# Mutating a minibinder against a bacteriophage protein

The target is a bacteriophage protein from Mycobacteriaceae.

Target sequence: MSKDHWWWNIPEFVQAQQNERFRAWVETLSLGLELSTVNFHDIIPDLPPHDIFSDEAILIAEKAFLNRFESRQDMDDNWDVAVKFLKYLGQAYVEKLECRWVWQPIVNKYWETEGPAIEFPWPTNMLLALNPILNSAVRRRSGSDWLFVFRNNREDYDAWKAQGSPKSWDWP

Starting binder: MEYISSDELFEIIKSFGVDEEDIKAAFNDVLVKSEELSEEIVRSILEHLVFFRVVSKEIAEEIFEEA

Backbone model:
């Protein structure tokens, strides 16, 4: 738990981390990776075998995602496949940038669903909700949105590591 | 800046041609809870839009000035 991020002061956020859907998400993903029942090569066959989360891999993954889905509706209709790409992208943050999964609750009228997100270990003003990233990528079809955002986060990660990976911050 | 309503900020960003789903994502990732937004929250939302290359830094500044 990081008490230094301001959202840990939001009761709905704190409660969301005890949510049964979140616990199932983490357990199922962790077990699936351990038992190899979650295998990213099944949906992204061209992943580099020596580093499935390299910058090259992330570009390959987004291209595979865009080849699989033509629209937001196509994703919604085939969520069983789309969720595998979501797990891939989130796991890239976990494995490469020392991030962790959190559950994002509904906190305002503009957002109607709860779901998995990524929390960064460094000072920042945002979480990373993954559904919107997939939705934006399929709409914009640039092919490089995932890597662009990932590199921005890596810059923050590198700065944090350069400071000795502090576990707490002075907040203003 | 004084406080601005969340609806007011949403419409200003939209008037700059930003897709509604990108605005909603920014409000979600910043975990906007209040209907009245402080300058700090407004800046966080706009920083999100720049971070995801939804808008340029220059456009984000224009949106901020409008708010």
């Amino acid at each position: 738990m990081s008490k230094d991020h301001w959202w840990w002061n939001i009761p709905e956020f704190v409660q969301a981390q005890q949510n049964e859907r979140f616990r199932a998400w983490v357990e199922t993903l962790s077990l699936g990776l351990e038992l190899s029942t979650v295998n990213f090569h099944d949906i992204i066959p061209d992943l580099p075998p020596h580093d499935i989360f390299s910058d090259e891999a992330i570009l390959i993954a987004e291209k595979a995602f865009l080849n699989r889905f033509e629209s937001r509706q196509d994703m919604d209709d085939n969520w069983d496949v789309a969720v595998k790409f979501l797990k891939y992208l989130g796991q890239a943050y976990v494995e490469k940038l020392e991030c962790r999964w959190v559950w994002q609750p509904i906190v305002n009228k503009y957002w109607e669903t709860e779901g998995p997100a990524i929390e960064f270990p460094w000072p920042t003003n945002m979480l990373l909700a993954l559904n919107p990233i997939l939705n934006s990528a399929v709409r914009r079809r640039s092919g490089s949105d995932w890597l662009f955002v990932f590199r921005n986060n890596r810059e923050d990660y590198d700065a944090w590591k350069a400071q000795g990976s502090p576990k707490s911050w002075d907040w203003p | 800046m004084e406080y601005i309503s969340s609806d007011e900020l949403f419409e200003i960003i939209k008037s700059f041609g930003v897709d509604e789903e990108d605005i909603k994502a920014a409000f979600n990732d910043v975990l906007v809870k209040s209907e009245e937004l402080s300058e700090e929250i407004v800046r966080s939302i706009l920083e999100h839009l720049v971070f995801f290359r939804v808008v340029s830094k220059e456009i984000a500044e224009e949106i901020f000035e409008e708010a």

All structures here are models, and each mutation's effect on binding is computed rather than measured.

## 1. Position 29

Changing D to H at binder position 29, in helix 2, is computed to be unfavorable. Both residues hydrogen-bond to the backbone of target L127 and A129, but histidine packs against L128 and A129 instead of L127. The ring may fit this loop less well than a compact side chain. The starting design remains the parent.

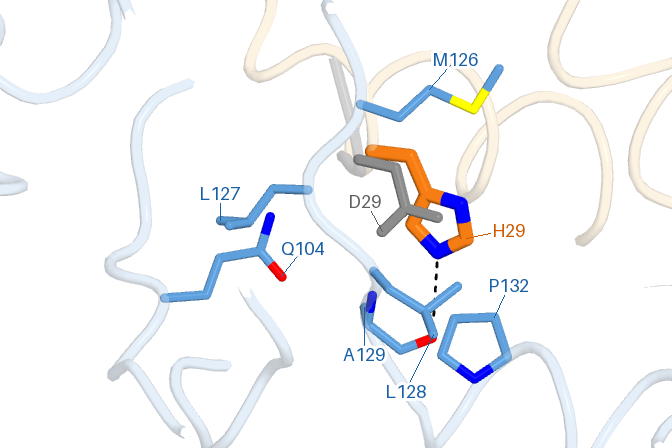
D to H at position 29 near target L127, L128 and A129, with the old side chain gray, the new one orange and target residues blue. Throughout, dashed lines are the polar contacts of just the one model drawn; the description keeps to bonds found in a majority of the models.

## 2. Position 52

With F to E at position 52, in helix 3, predicted affinity decreases. Phenylalanine rests against target L128, I133 and V149, whereas glutamate keeps only the backbone hydrogen bond to R140. A carboxylate is costly to strip of water and probably suits this hydrophobic patch poorly. F52 stays.

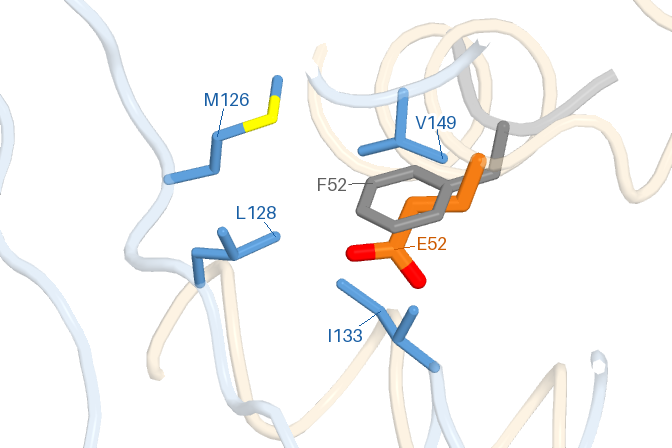
F to E at position 52, with target M126, L128, I133 and V149.

## 3. Positions 33 and 47

This variant combines K to Q at position 33 with E to R at position 47, and predicted affinity increases. In the binder's loop, Q33 trades lysine's salt bridge to target E12 for packing on W6. In helix 3, E47 had no persistent partner, while R47 forms a salt bridge with target D156. That pairing is a plausible source of the gain, though this variant cannot separate the mutations. Both enter the new parent.

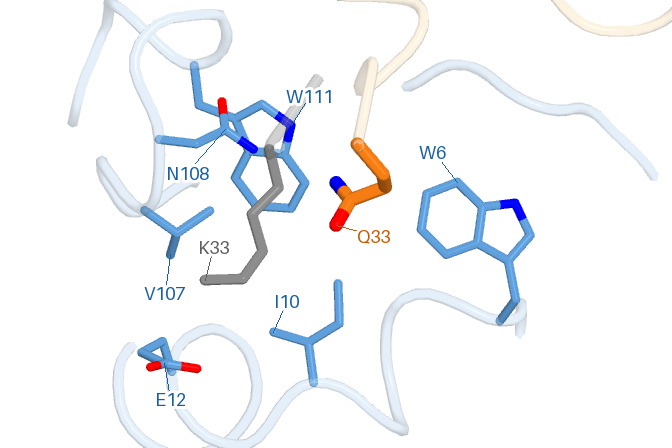
K to Q at position 33, with target W6, I10, E12 and V107.

## 4. Positions 7 and 29

Making D to E at both positions 7 and 29 is computed to be unfavorable. E7, in helix 1, gains a salt bridge to target K109, which D7 only grazes in the parent. E29 keeps its hydrogen bonds and extends its packing to target L128 and A129. These added contacts do not explain the decrease, and neither mutation can be blamed alone. Both are dropped.

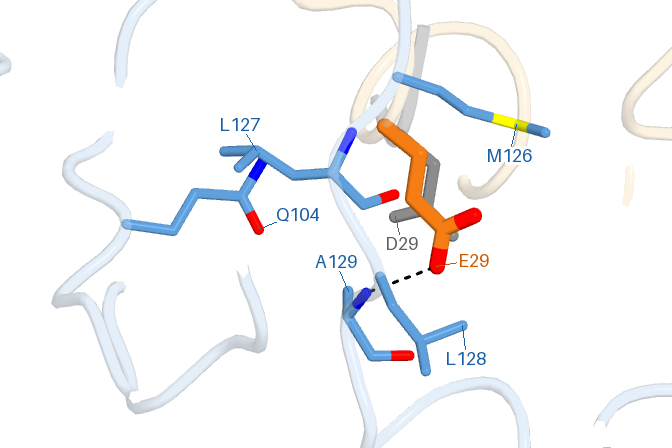
D to E at position 29, with target L127, L128 and A129.

## 5. Positions 29 and 53

D to N at position 29, together with R to N at position 53, leaves predicted affinity about the same. N29 reproduces aspartate's contacts, suggesting that shape matters more than charge there. N53, in the loop after helix 3, loses arginine's hydrogen bond to target S144 and salt bridge to D145. It still packs on F148 and gains a backbone hydrogen bond to R140, which may compensate. The parent is unchanged.

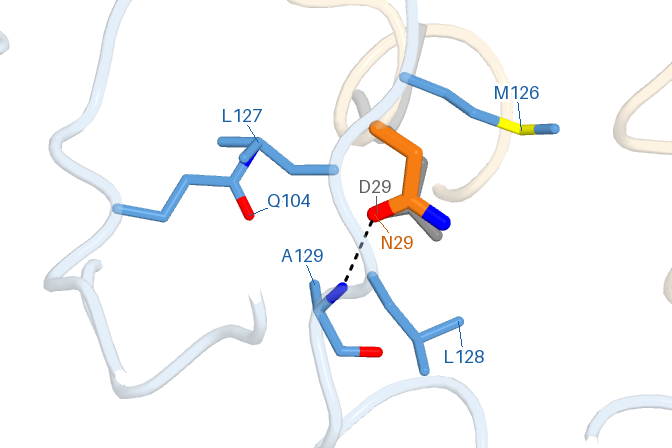
D to N at position 29, with target L127, L128 and A129.

## 6. Position 47

Predicted affinity decreases sharply with R to N at position 47. The salt bridge to target D156 disappears, and asparagine finds no lasting replacement. It is neutral and probably too short to span the gap, so R47 is kept.

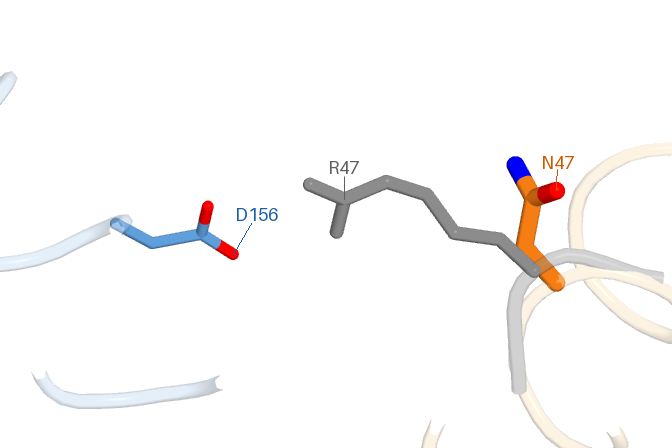
R to N at position 47, with target D156.

## 7. Position 22

D to W at position 22, in helix 2, is computed to be strongly unfavorable. Aspartate forms a salt bridge with target R139, while tryptophan lies against P132, S136 and R139. The extra packing apparently cannot replace the charge pairing, and the mutation is discarded.

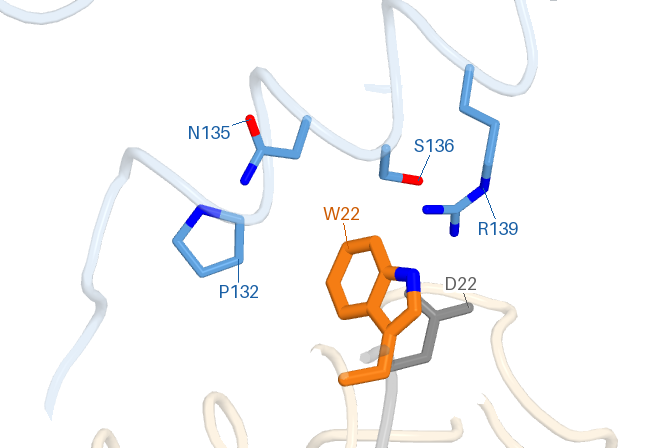
D to W at position 22, with target P132, S136 and R139.

## 8. Position 47

Reverting R to E at position 47 produces a large decrease in predicted affinity. Glutamate loses the bridge to target D156 and makes no stable contact, as expected for an acid facing another acid. Because binder Q33 is still present, this comparison isolates the value of R47, which stays.

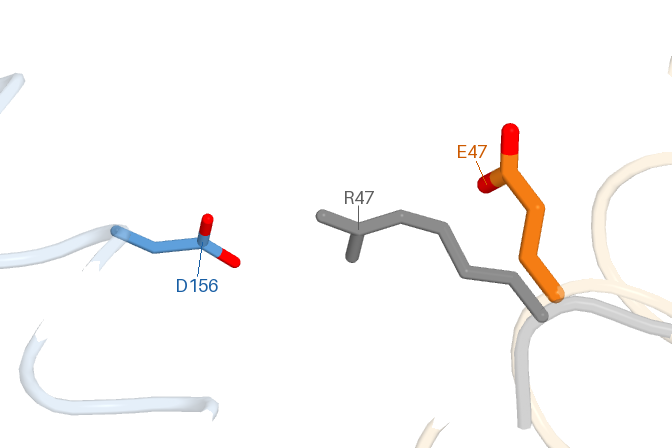
R to E at position 47, with target D156.

## 9. Positions 22 and 51

The pairing of D to Q at position 22 and F to T at position 51 is computed to be very unfavorable. Q22 gives up the salt bridge to target R139 and gains nothing. T51, in helix 3, retains packing and a backbone hydrogen bond with target N152, but no longer reaches N153 or D156 as phenylalanine did. Either loss could matter, and neither mutation is retained.

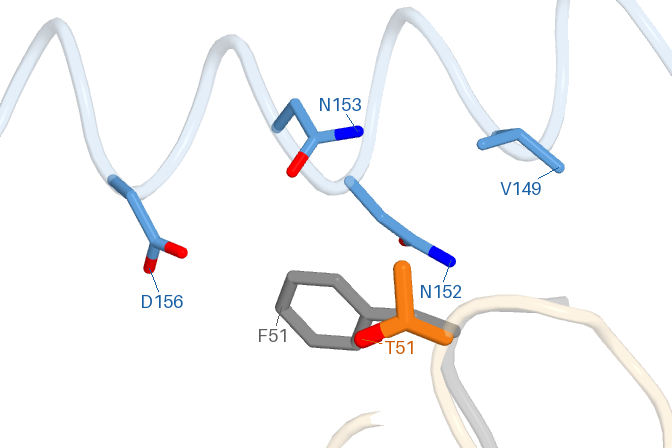
F to T at position 51, with target V149, N152, N153 and D156.

## 10. Position 51

F to M at position 51 is computed to be favorable. Methionine preserves the contacts with target N152 and N153, and packs on M126 instead of D156. Its flexible chain seems to find a better hydrophobic partner than the rigid ring does. This variant becomes the parent.

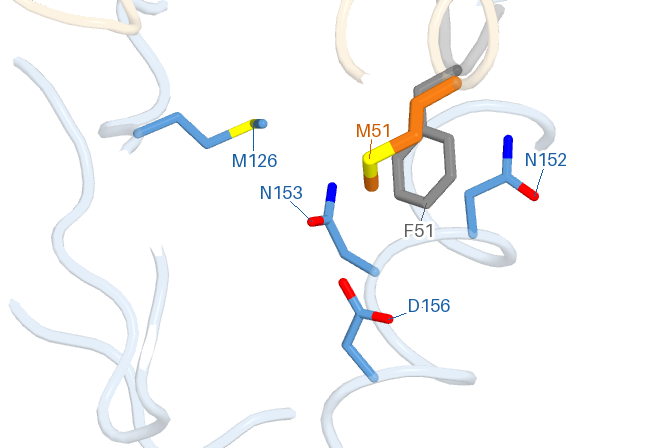
F to M at position 51, with target M126, N152, N153 and D156.

## 11. Position 21

For E to K at position 21, in helix 2, predicted affinity decreases steeply. Glutamate only brushes target W111 and R139 in the parent, but lysine puts a positive charge near target R72. Repulsion is the likely cause, a reminder that a residue with little direct contact can still be sensitive to charge. E21 remains.

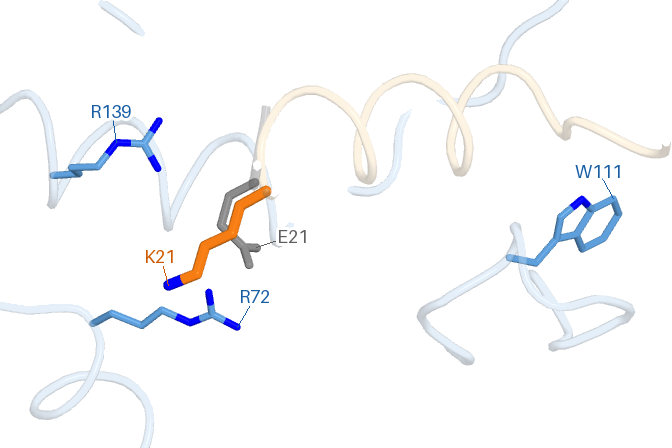
E to K at position 21, with target R72, W111 and R139.

## 12. Position 53

R to K at position 53 is computed to be unfavorable. Lysine still packs on target F148 and sits near the like-charged R140, but loses the hydrogen bond to S144 and the salt bridge to D145. It appears to keep the cost of a positive charge without the benefits of arginine's broad guanidinium group. The parent stands.

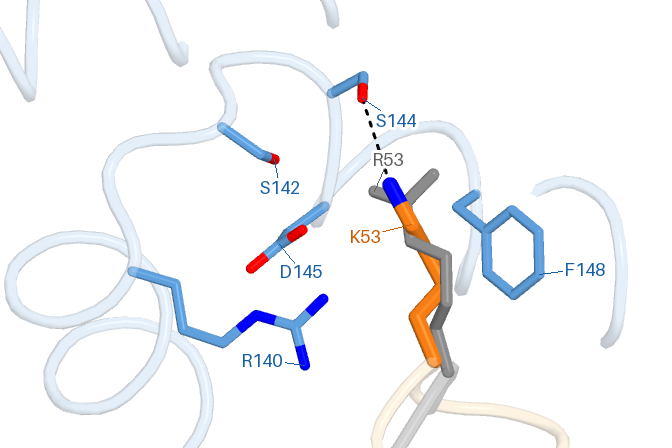
R to K at position 53, with target R140, S144, D145 and F148.

## 13. Position 25

Predicted affinity is essentially unchanged by A to Y at position 25, in helix 2. Alanine touches target P132, and tyrosine adds packing on I133 and a hydrogen bond to the A129 backbone. There seems to be room for the ring but no net reward, so A25 is retained.

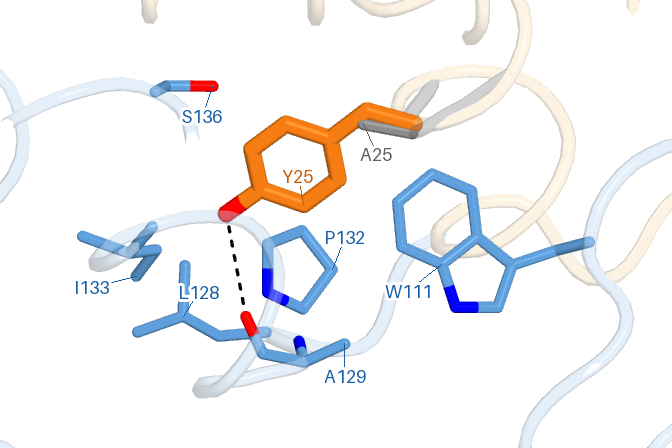
A to Y at position 25, with target A129, P132 and I133.

## 14. Position 53

With R to I at position 53, the computed effect is strongly unfavorable. Packing on target F148 survives, but the links to S144 and D145 vanish. Asparagine also lost them without a net penalty, although it was polar, bonded to R140 through its backbone and came with another mutation. A branched hydrophobe may be especially ill suited to these polar surroundings. R53 stays.

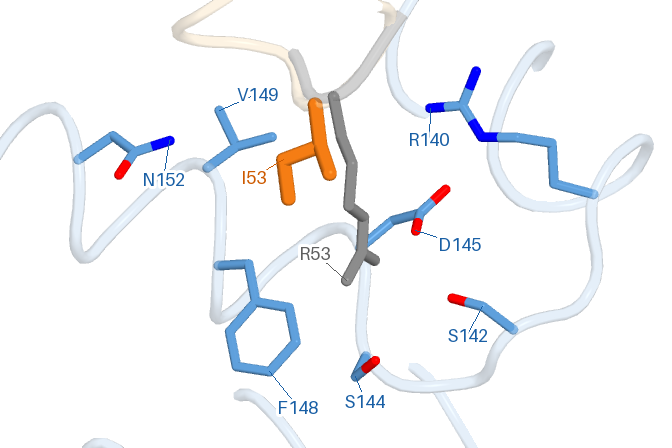
R to I at position 53, with target R140, S144, D145 and F148.

## 15. Position 31

Predicted affinity increases with L to P at position 31, in the loop after helix 2. Leucine packs on target W7 and L127, whereas proline lies against W6 and W7. Nearby, binder F27 gains a backbone hydrogen bond to target N108, binder V32 packs on W6, and binder Q33 hydrogen-bonds to E12. Proline stacks well on aromatic rings and may also hold the loop in a useful shape. It is carried forward.

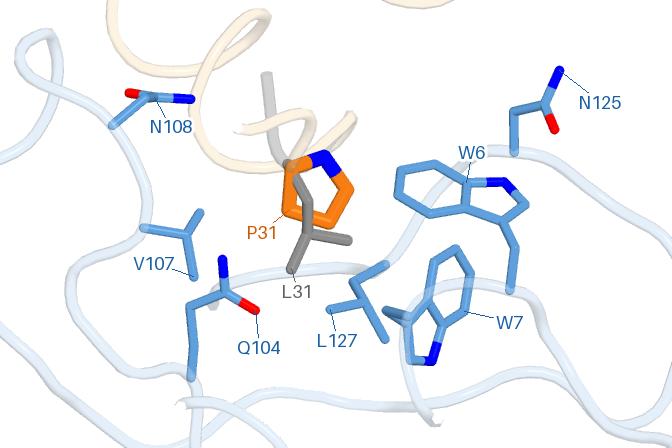
L to P at position 31, with target W6, W7, N108 and L127.

## 16. Position 28

N to W at position 28, in helix 2, is computed to be roughly neutral. Tryptophan loses asparagine's side-chain hydrogen bond to target Q104, but bonds to the Y110 backbone and spreads from W111 onto Y110, E112, A129 and P132. Binder K24, D29 and H48 each lose some packing, perhaps offsetting the gain. The parent keeps N28.

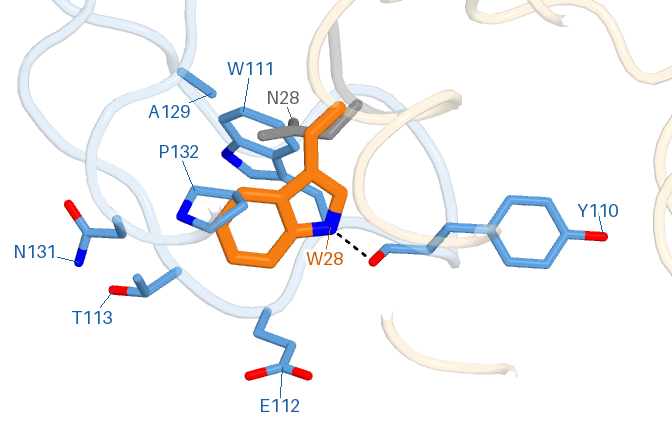
N to W at position 28, with target Y110, W111, E112, A129 and P132.

## The resulting design

The best design comes from variant 15 and carries P31, Q33, R47 and M51. Its predicted affinity is far higher than that of the starting binder, and its interface is modelled with confidence.

Final sequence: MEYISSDELFEIIKSFGVDEEDIKAAFNDVPVQSEELSEEIVRSILRHLVMFRVVSKEIAEEIFEEA

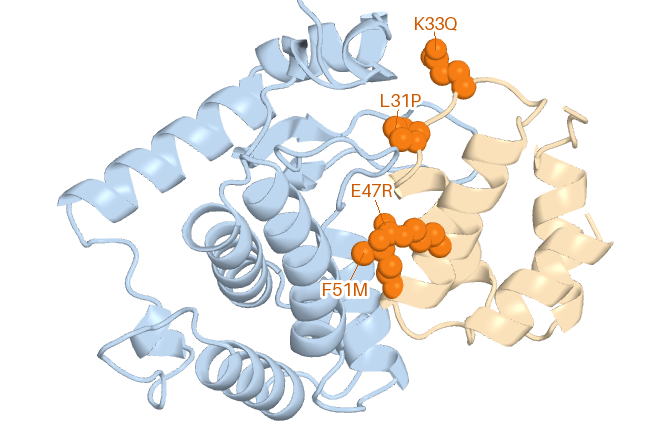
The final complex, with the target pale blue, the binder pale orange and side chains that differ from the start as orange spheres.

## What the target wants

The predictions favor well-matched charges: arginine at binder position 47 for target D156, aspartate at 22 for target R139, and glutamate rather than lysine at 21, near target R72. At binder position 53, arginine reaches target S144 and D145 where lysine and isoleucine do not.

For packing, they favor phenylalanine at binder position 52 against target L128, I133 and V149, methionine at 51 against target M126, and proline at 31 against target W6 and W7. Position 29 appears to prefer a compact polar residue that bonds to the target's L127 and A129 backbone. Binder S6, D7, F10, K24 and F27 also surround target Y110, though their individual contributions are untested.

The models argue against putting an acid in the hydrophobic patch, breaking the salt bridges at binder positions 22 and 47, or adding bulk for its own sake. Larger aromatics at binder positions 25 and 28 touch more of the target without improving predicted affinity.